Editing a minibinder against a Megamonas RinA family regulator

The target was a phage transcriptional regulator of the RinA family from Megamonas.

Target sequence: MTTIQDYQNKNKHDIKYYRKQMSKYLLTYNQIKEGIQFKEEDIKNLEKEYFEVCPAVHKINKSSSQWTIEDKRKYMADKIKAGIVIDKLHIKQIERCLSSISKDKYYDIIPLFYFEHNTIEAIAEKLFCDVITIYRNKKRLLDKMIVCYFGASSILE

Starting binder sequence: SGEYMRELLAGKRSDELLRIAYDIIKSNKELTGDELMAITVEAAKKKGFDEEDVEDAVEEILAN

Folding the sequences together gives this model.
Amino acid sequence: MTTIQDYQNKNKHDIKYYRKQMSKYLLTYNQIKEGIQFKEEDIKNLEKEYFEVCPAVHKINKSSSQWTIEDKRKYMADKIKAGIVIDKLHIKQIERCLSSISKDKYYDIIPLFYFEHNTIEAIAEKLFCDVITIYRNKKRLLDKMIVCYFGASSILE
Amino acid sequence: SGEYMRELLAGKRSDELLRIAYDIIKSNKELTGDELMAITVEAAKKKGFDEEDVEDAVEEILAN
Repeated sequence: MTTIQDYQNKNKHDIKYYRKQMSKYLLTYNQIKEGIQFKEEDIKNLEKEYFEVCPAVHKINKSSSQWTIEDKRKYMADKIKAGIVIDKLHIKQIERCLSSISKDKYYDIIPLFYFEHNTIEAIAEKLFCDVITIYRNKKRLLDKMIVCYFGASSILE
Repeated sequence: SGEYMRELLAGKRSDELLRIAYDIIKSNKELTGDELMAITVEAAKKKGFDEEDVEDAVEEILAN
């Protein structure tokens, strides 16, 4: 009888994948937020240059081989804008996940570990807990964030 | 109920496994991850833990 055990093993591998992904998202959270601000400034510079170069003149009927510098700048700005939308949605989802666990007794483990890069031992010292308590609750909180971020499919399939 | 008790006992066993792995890893800092895995699996299997559960515990601690 291996069907039940095989199903349980598959679920453990799926959650392990999501734990790795969620950890990566938390570890890169601040870098992505900073990058959004840089991208927003880049767009403003590109749009300012486009407006100043061609305020009254605009090519109307053209193929890509007839693109002006202004057309290329607009295209680049629109690509960056699309990337910002994706980045902002990603950050918003992480912040919702953090908010969803923010009242937990052990919430502080998450920012201390992922944002401030403390060791488990340092966190245990700061929170006056055994290191096993920190490992257990970090995993429990991460699993709650996974459901919030990835939805029911992360725990069902 | 019986399901509540089984979950409580599973939690205690999971903490025991984490403790075994943590103690071995922190007592053998000179060893590689592969060596730590092998030693921890050997010790924990003697106590009846499933090898995959032991591997998960070791990976969690080493990813610290």

Every structure and every effect on binding reported here came from computation, not from experiment.

The first candidate carried R19Y, in helix 1 of the binder, where the arginine formed a salt bridge with target D130 and lay against target I132. Following R19Y, the target was predicted to be bound far worse than by the starting design, which remained the incumbent. The variant could not be placed on the target with confidence. Tyrosine has no positive charge to offer an aspartate, so loss of the salt bridge was a likely cause.

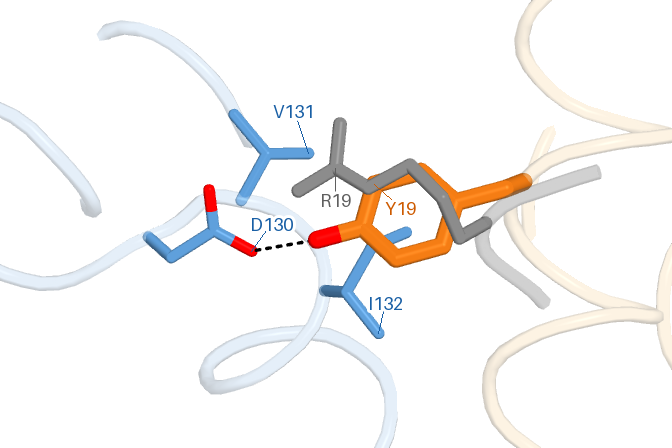
R19Y beside target D130, V131 and I132, with the old side chain in gray, the new one in orange and target residues in blue. Only one of the repeated predictions is pictured each time, with dashes for its possible hydrogen bonds; some don't hold up in repeat predictions, and the text doesn't count them.

I61D changed a helix 3 isoleucine that rested on target Y135. Under I61D, predicted binding was far worse, and the edit was dropped. No reliable arrangement of the complex emerged. Aspartate is costly to remove from water and probably made a poor substitute for a hydrophobic side chain against an aromatic ring.

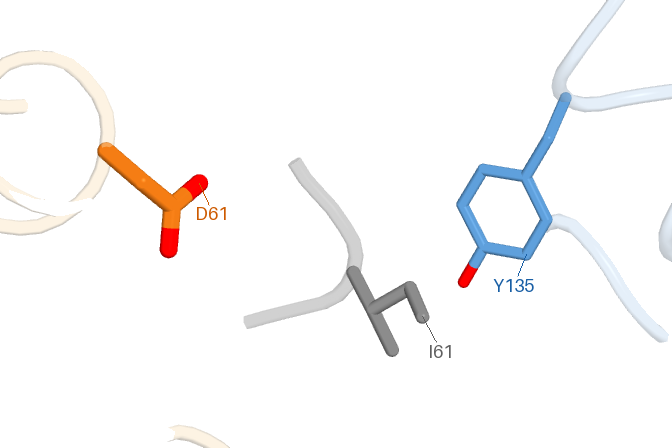
I61D near target Y135, with the variant laid onto the earlier design's pose.

N64P changed the binder's C-terminal residue, a loop asparagine in contact with target I120. Against the target, the N64P variant was predicted to perform better than the incumbent and took its place. The proline only grazed target L27 and F113, but contacts shifted elsewhere. Binder Y22 gained packing against target E121, binder E60 exchanged its contact with target Y135 for a salt bridge to target K138, and binder E52 lost a hydrogen bond to target H13. Proline restricts the backbone, so the benefit may have come from how a stiffer terminus let the binder settle.

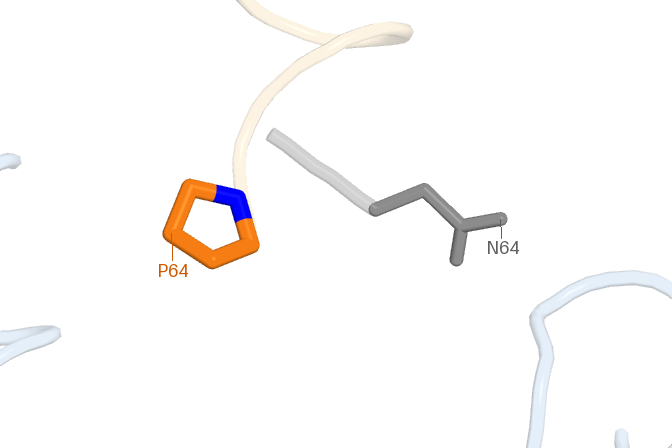
N64P, with the old binder laid onto the new pose and no target residue near enough to draw.

R19P replaced the helix 1 arginine that paired with target D130 and touched target I132. The model estimated that R19P greatly diminished binding, and it was discarded. The resulting pose was too uncertain to interpret. Like tyrosine, proline removed the charge, and because it cannot donate a backbone hydrogen bond, it may also have disturbed the helix.

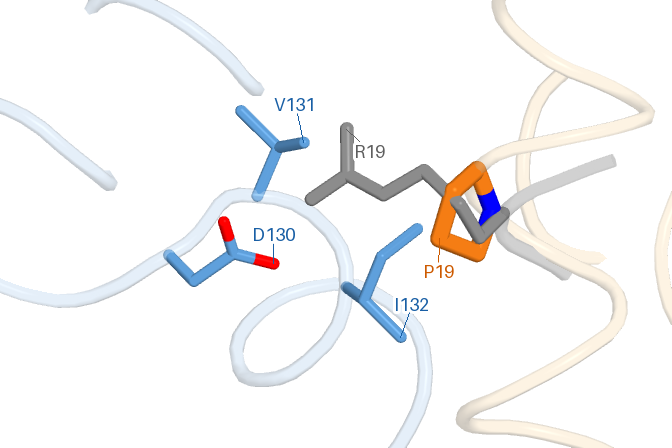
R19P near target D130, V131 and I132, with the variant laid onto the earlier design's pose.

K26L altered a helix 1 lysine that formed a salt bridge with target E121. The binder was predicted to bind worse with K26L, so the lysine stayed. Leucine found no lasting contact with the target, and the bridge from binder E60 to target K138 also disappeared. Lost charge pairing plausibly explained the decline, which was milder than those at binder position 19.

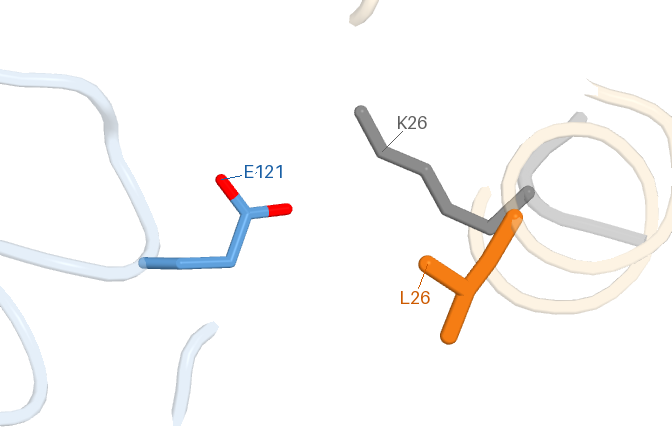
K26L shown with target E121.

E59D shortened a helix 3 glutamate that paired with target K16. For the E59D variant, the computed strength of binding persisted at about the same level, and the incumbent was kept. Aspartate still bridged to target K16, suggesting that the flexible lysine could accommodate either length of acid.

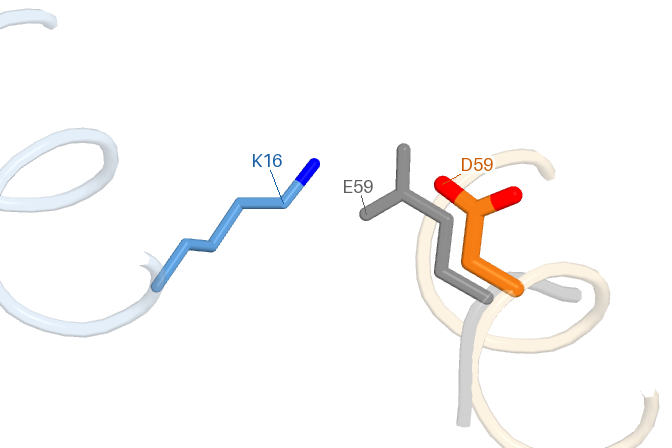
E59D shown with target K16.

L18R replaced a helix 1 leucine that sat against target I132. Following L18R, the target was expected to be bound far worse than by the incumbent, and the edit was set aside. There was no dependable pose from which to read contacts. A long, charged side chain was probably ill suited to the hydrophobic contact that leucine had made.

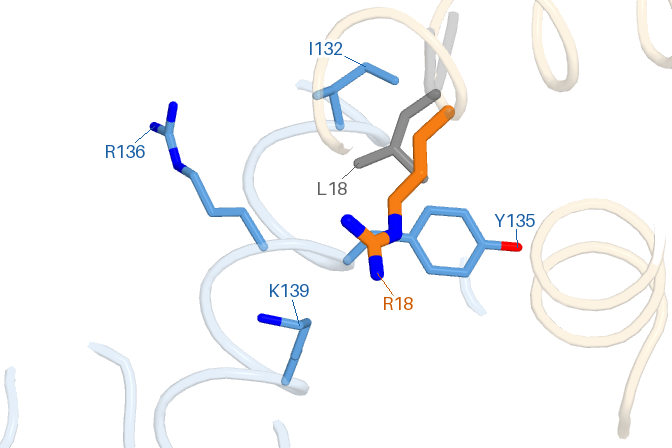
L18R among target I132, Y135, R136 and K139.

L18V exchanged the same leucine, the neighbor of target I132, for a smaller hydrophobic residue. Under L18V, modelled binding was far worse, and leucine was retained. The binder's placement was again uncertain. Valine is shorter, branches close to the backbone and is less favorable in a helix. Taken with L18R, this suggested that the position needed leucine's reach and shape as well as its nonpolar character.

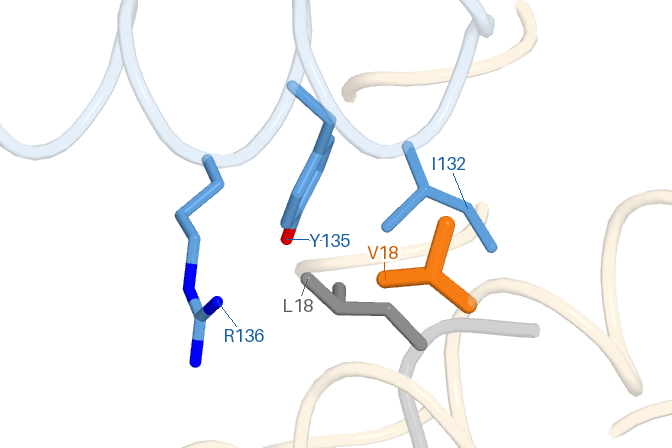
L18V among target I132, Y135 and R136.

Y22R changed a helix 1 tyrosine that hydrogen bonded to target E121 and nestled against target E121, V131, I132 and Y135. Against the target, the Y22R variant performed far worse than the incumbent in the prediction and was not kept. It yielded no trustworthy complex. Although arginine could in principle pair with a glutamate, it probably could not replace the aromatic ring on this largely nonpolar patch.

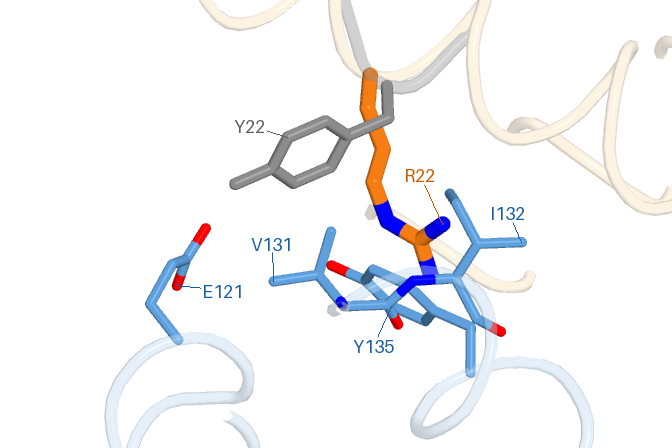
Y22R near target E121, V131, I132 and Y135, with the variant laid onto the earlier design's pose.

E60Q put a neutral amide in place of the helix 3 glutamate that bridged to target K138. The model estimated that E60Q boosted binding, and the candidate, now carrying N64P and E60Q, became the incumbent. Glutamine hydrogen bonded to the backbone of target Y135 and leaned on target K139, while binder P64 gained a backbone hydrogen bond to target S23. An amide can donate a hydrogen bond where a carboxylate cannot, and these new contacts together appeared to outweigh the lost salt bridge.

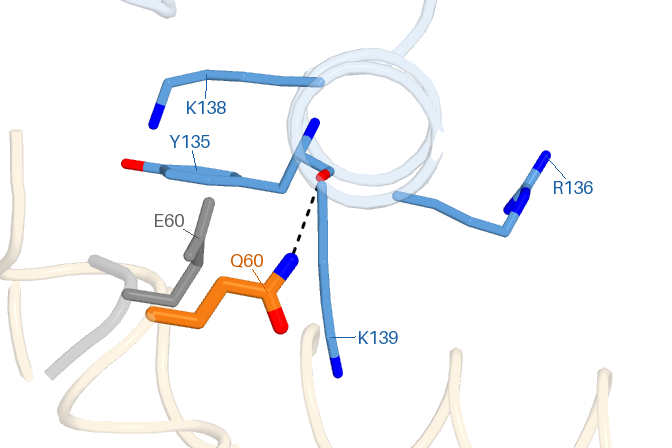
E60Q among target Y135, R136, K138 and K139.

E52D shortened a helix 3 glutamate that lay along target K12 and formed a salt bridge with it. The computed annotation for E52D was that the binder bound about as before, so the incumbent stood. Aspartate only brushed target K12, which suggested that close pairing from this position contributed little.

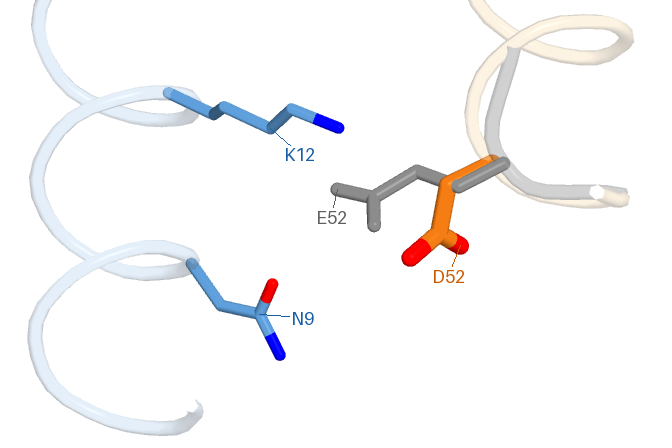
E52D shown with target N9 and K12.

G11R introduced a long side chain at a helix 1 glycine that had no consistent contact with the target. For the G11R variant, the predicted strength of binding grew, and the edit joined N64P and E60Q in the incumbent. The new arginine packed against target R136, bringing like charges close together. Arginines can stack despite their repulsion, and replacing glycine tends to stabilize a helix. Either effect might have contributed, but this candidate could not separate them.

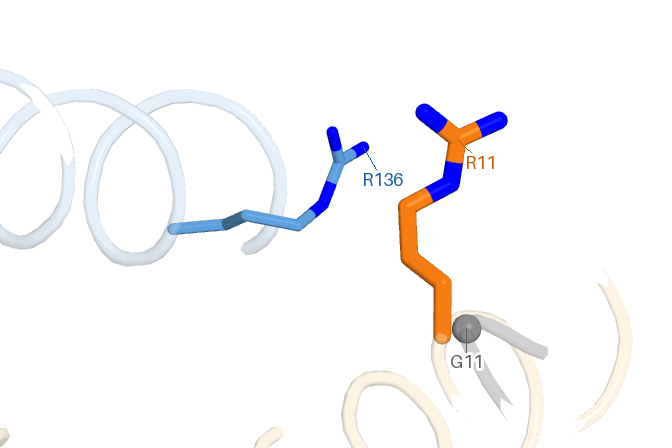
G11R shown with target R136.

Q60D placed a short acid where the helix 3 glutamine had hydrogen bonded to the backbone of target Y135 and touched target K139. Following Q60D, the target was predicted to be bound about as well as by the incumbent, which kept its glutamine. Aspartate stayed against target K139 and formed a salt bridge with it. Negative charge was therefore tolerated here, and its removal seemed unlikely to be the whole explanation for the E60Q gain.

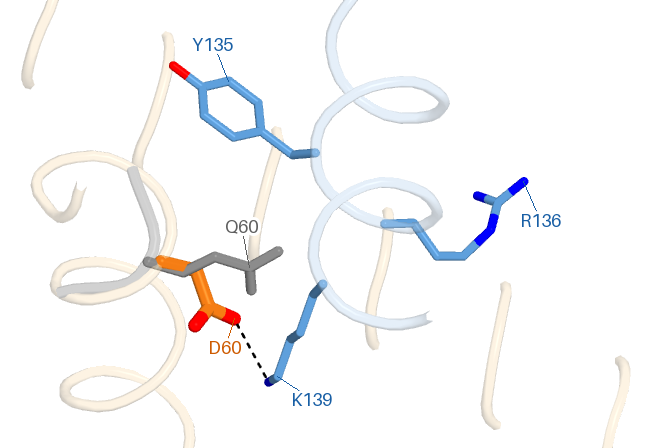
Q60D among target Y135, R136 and K139.

P64S replaced the terminal proline, which made only glancing contact with target S23, L27, F113, Y114 and K138. Under P64S, computed binding was far worse, and proline was retained. Serine settled against target F113, I120 and Y135, but binder Y22 lost its packing on target I132. Both serine and asparagine touched the target more closely than proline and fared worse. A plausible reading was that proline's constrained backbone helped the rest of the interface sit well.

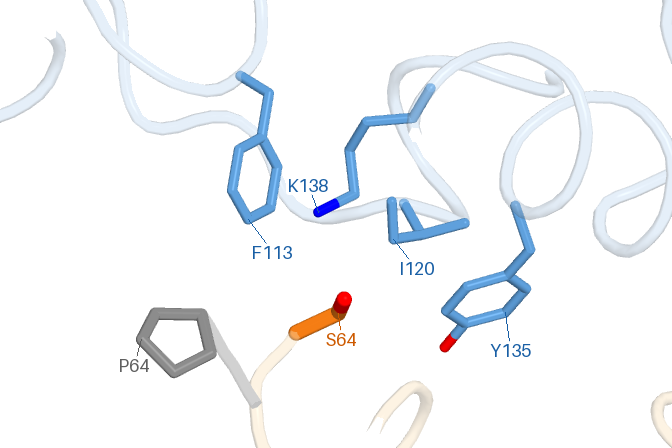
P64S near target F113, I120, Y135 and K138, with the old binder laid onto the new pose.

F49Y added a hydroxyl to a binder loop phenylalanine that had no stable partner on the target. Against the target, the F49Y variant was predicted to perform on par with the incumbent and was not adopted. Tyrosine likewise stayed out of regular contact. Binder D56 lost a salt bridge to target K12, apparently at little cost.

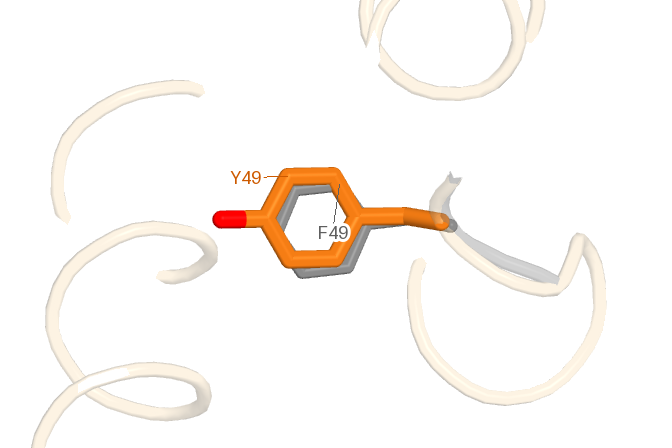
F49Y, with no target residue near enough to draw.

T40V changed a helix 2 threonine that made no sustained contact with the target. The model estimated that T40V left binding essentially unchanged, and the incumbent remained. Valine did not engage the target either, and its similar size probably let it fit without disturbing the interface.

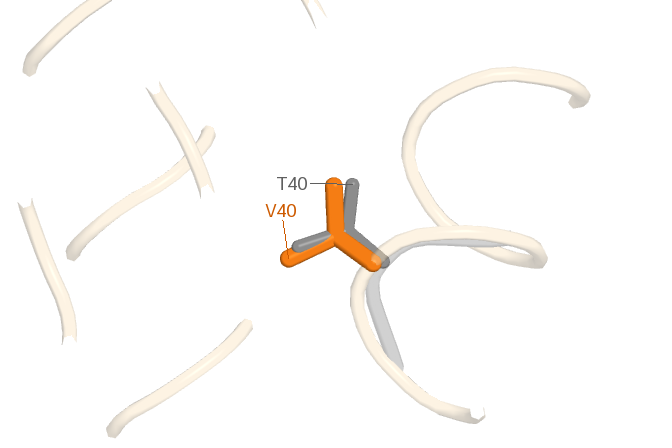
T40V, with no target residue within drawing distance.

Q60F put an aromatic ring in place of the helix 3 glutamine that engaged target K139 and the backbone of target Y135. With Q60F, the binder was expected to bind much the same, so glutamine stayed. Phenylalanine spread across target Y135, K138 and K139, while binder D56 lost its bridge to target K12. Added packing may have offset the missing hydrogen bond. Glutamine, aspartate and phenylalanine all lay against target K139, whereas the original glutamate had not, making that contact a possible common advantage.

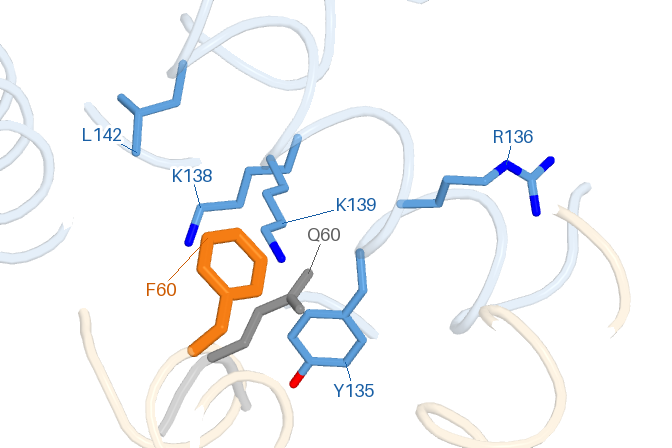
Q60F among target Y135, R136, K138, K139 and L142.

E52Q neutralized the helix 3 glutamate that paired with target K12. For the E52Q variant, the modelled strength of binding held roughly steady, and the edit was not carried forward. Glutamine only skimmed target K12 and K16, and the bridge from binder D56 to target K12 was lost too. As with E52D, the pairing seemed to matter little, perhaps because water competes well for charges on a protein surface.

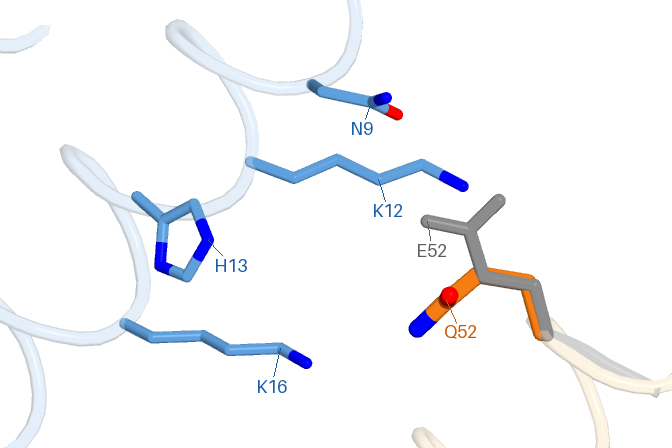
E52Q among target N9, K12, H13 and K16.

D53Q replaced the adjacent helix 3 aspartate, which also formed a salt bridge with target K12. Following D53Q, the target was expected to be bound about as well as by the incumbent, which stayed in place. Glutamine made no persistent contact with the target. The neighboring binder acids may have been enough to satisfy target K12.

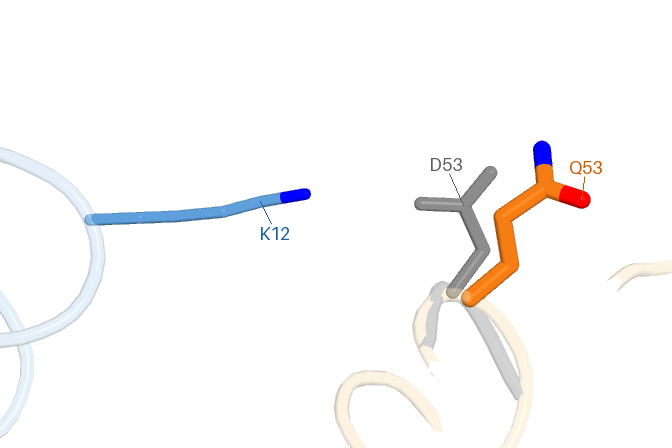
D53Q shown with target K12.

The best design overall carried G11R, E60Q and N64P. It was predicted to bind far better than the starting design, and its interface was modelled with confidence.

Final binder sequence: SGEYMRELLARKRSDELLRIAYDIIKSNKELTGDELMAITVEAAKKKGFDEEDVEDAVEQILAP

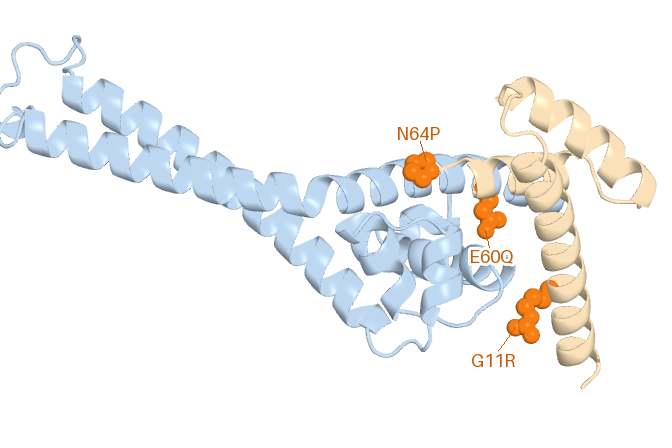
The whole final complex, with the target in pale blue, the binder in pale orange and the side chains from G11R, E60Q and N64P as orange spheres.

The predictions favored a binder that covered target V131, I132 and Y135 with well-fitted nonpolar side chains: leucine at binder position 18, tyrosine at 22 and isoleucine at 61. Around that patch they favored positive charges, with binder R19 facing target D130 and binder K26 facing target E121. Binder D15 paired with target R136, but it was never edited, so its importance was untested. Arginine was preferred to glycine at binder position 11, and proline to asparagine or serine at 64. At binder position 60, glutamine, aspartate and phenylalanine served about equally, each lying against target K139.

The binder's acids at 52, 53 and 59, facing target K12 and K16, tolerated the individual edits tried, as did positions 40 and 49 outside the interface. The predictions argued against putting charge at binder positions 18, 22 or 61, shortening the leucine at 18, removing the positive charge at 19 or 26, or giving up the terminal proline for a more flexible residue, even one that touched the target more closely.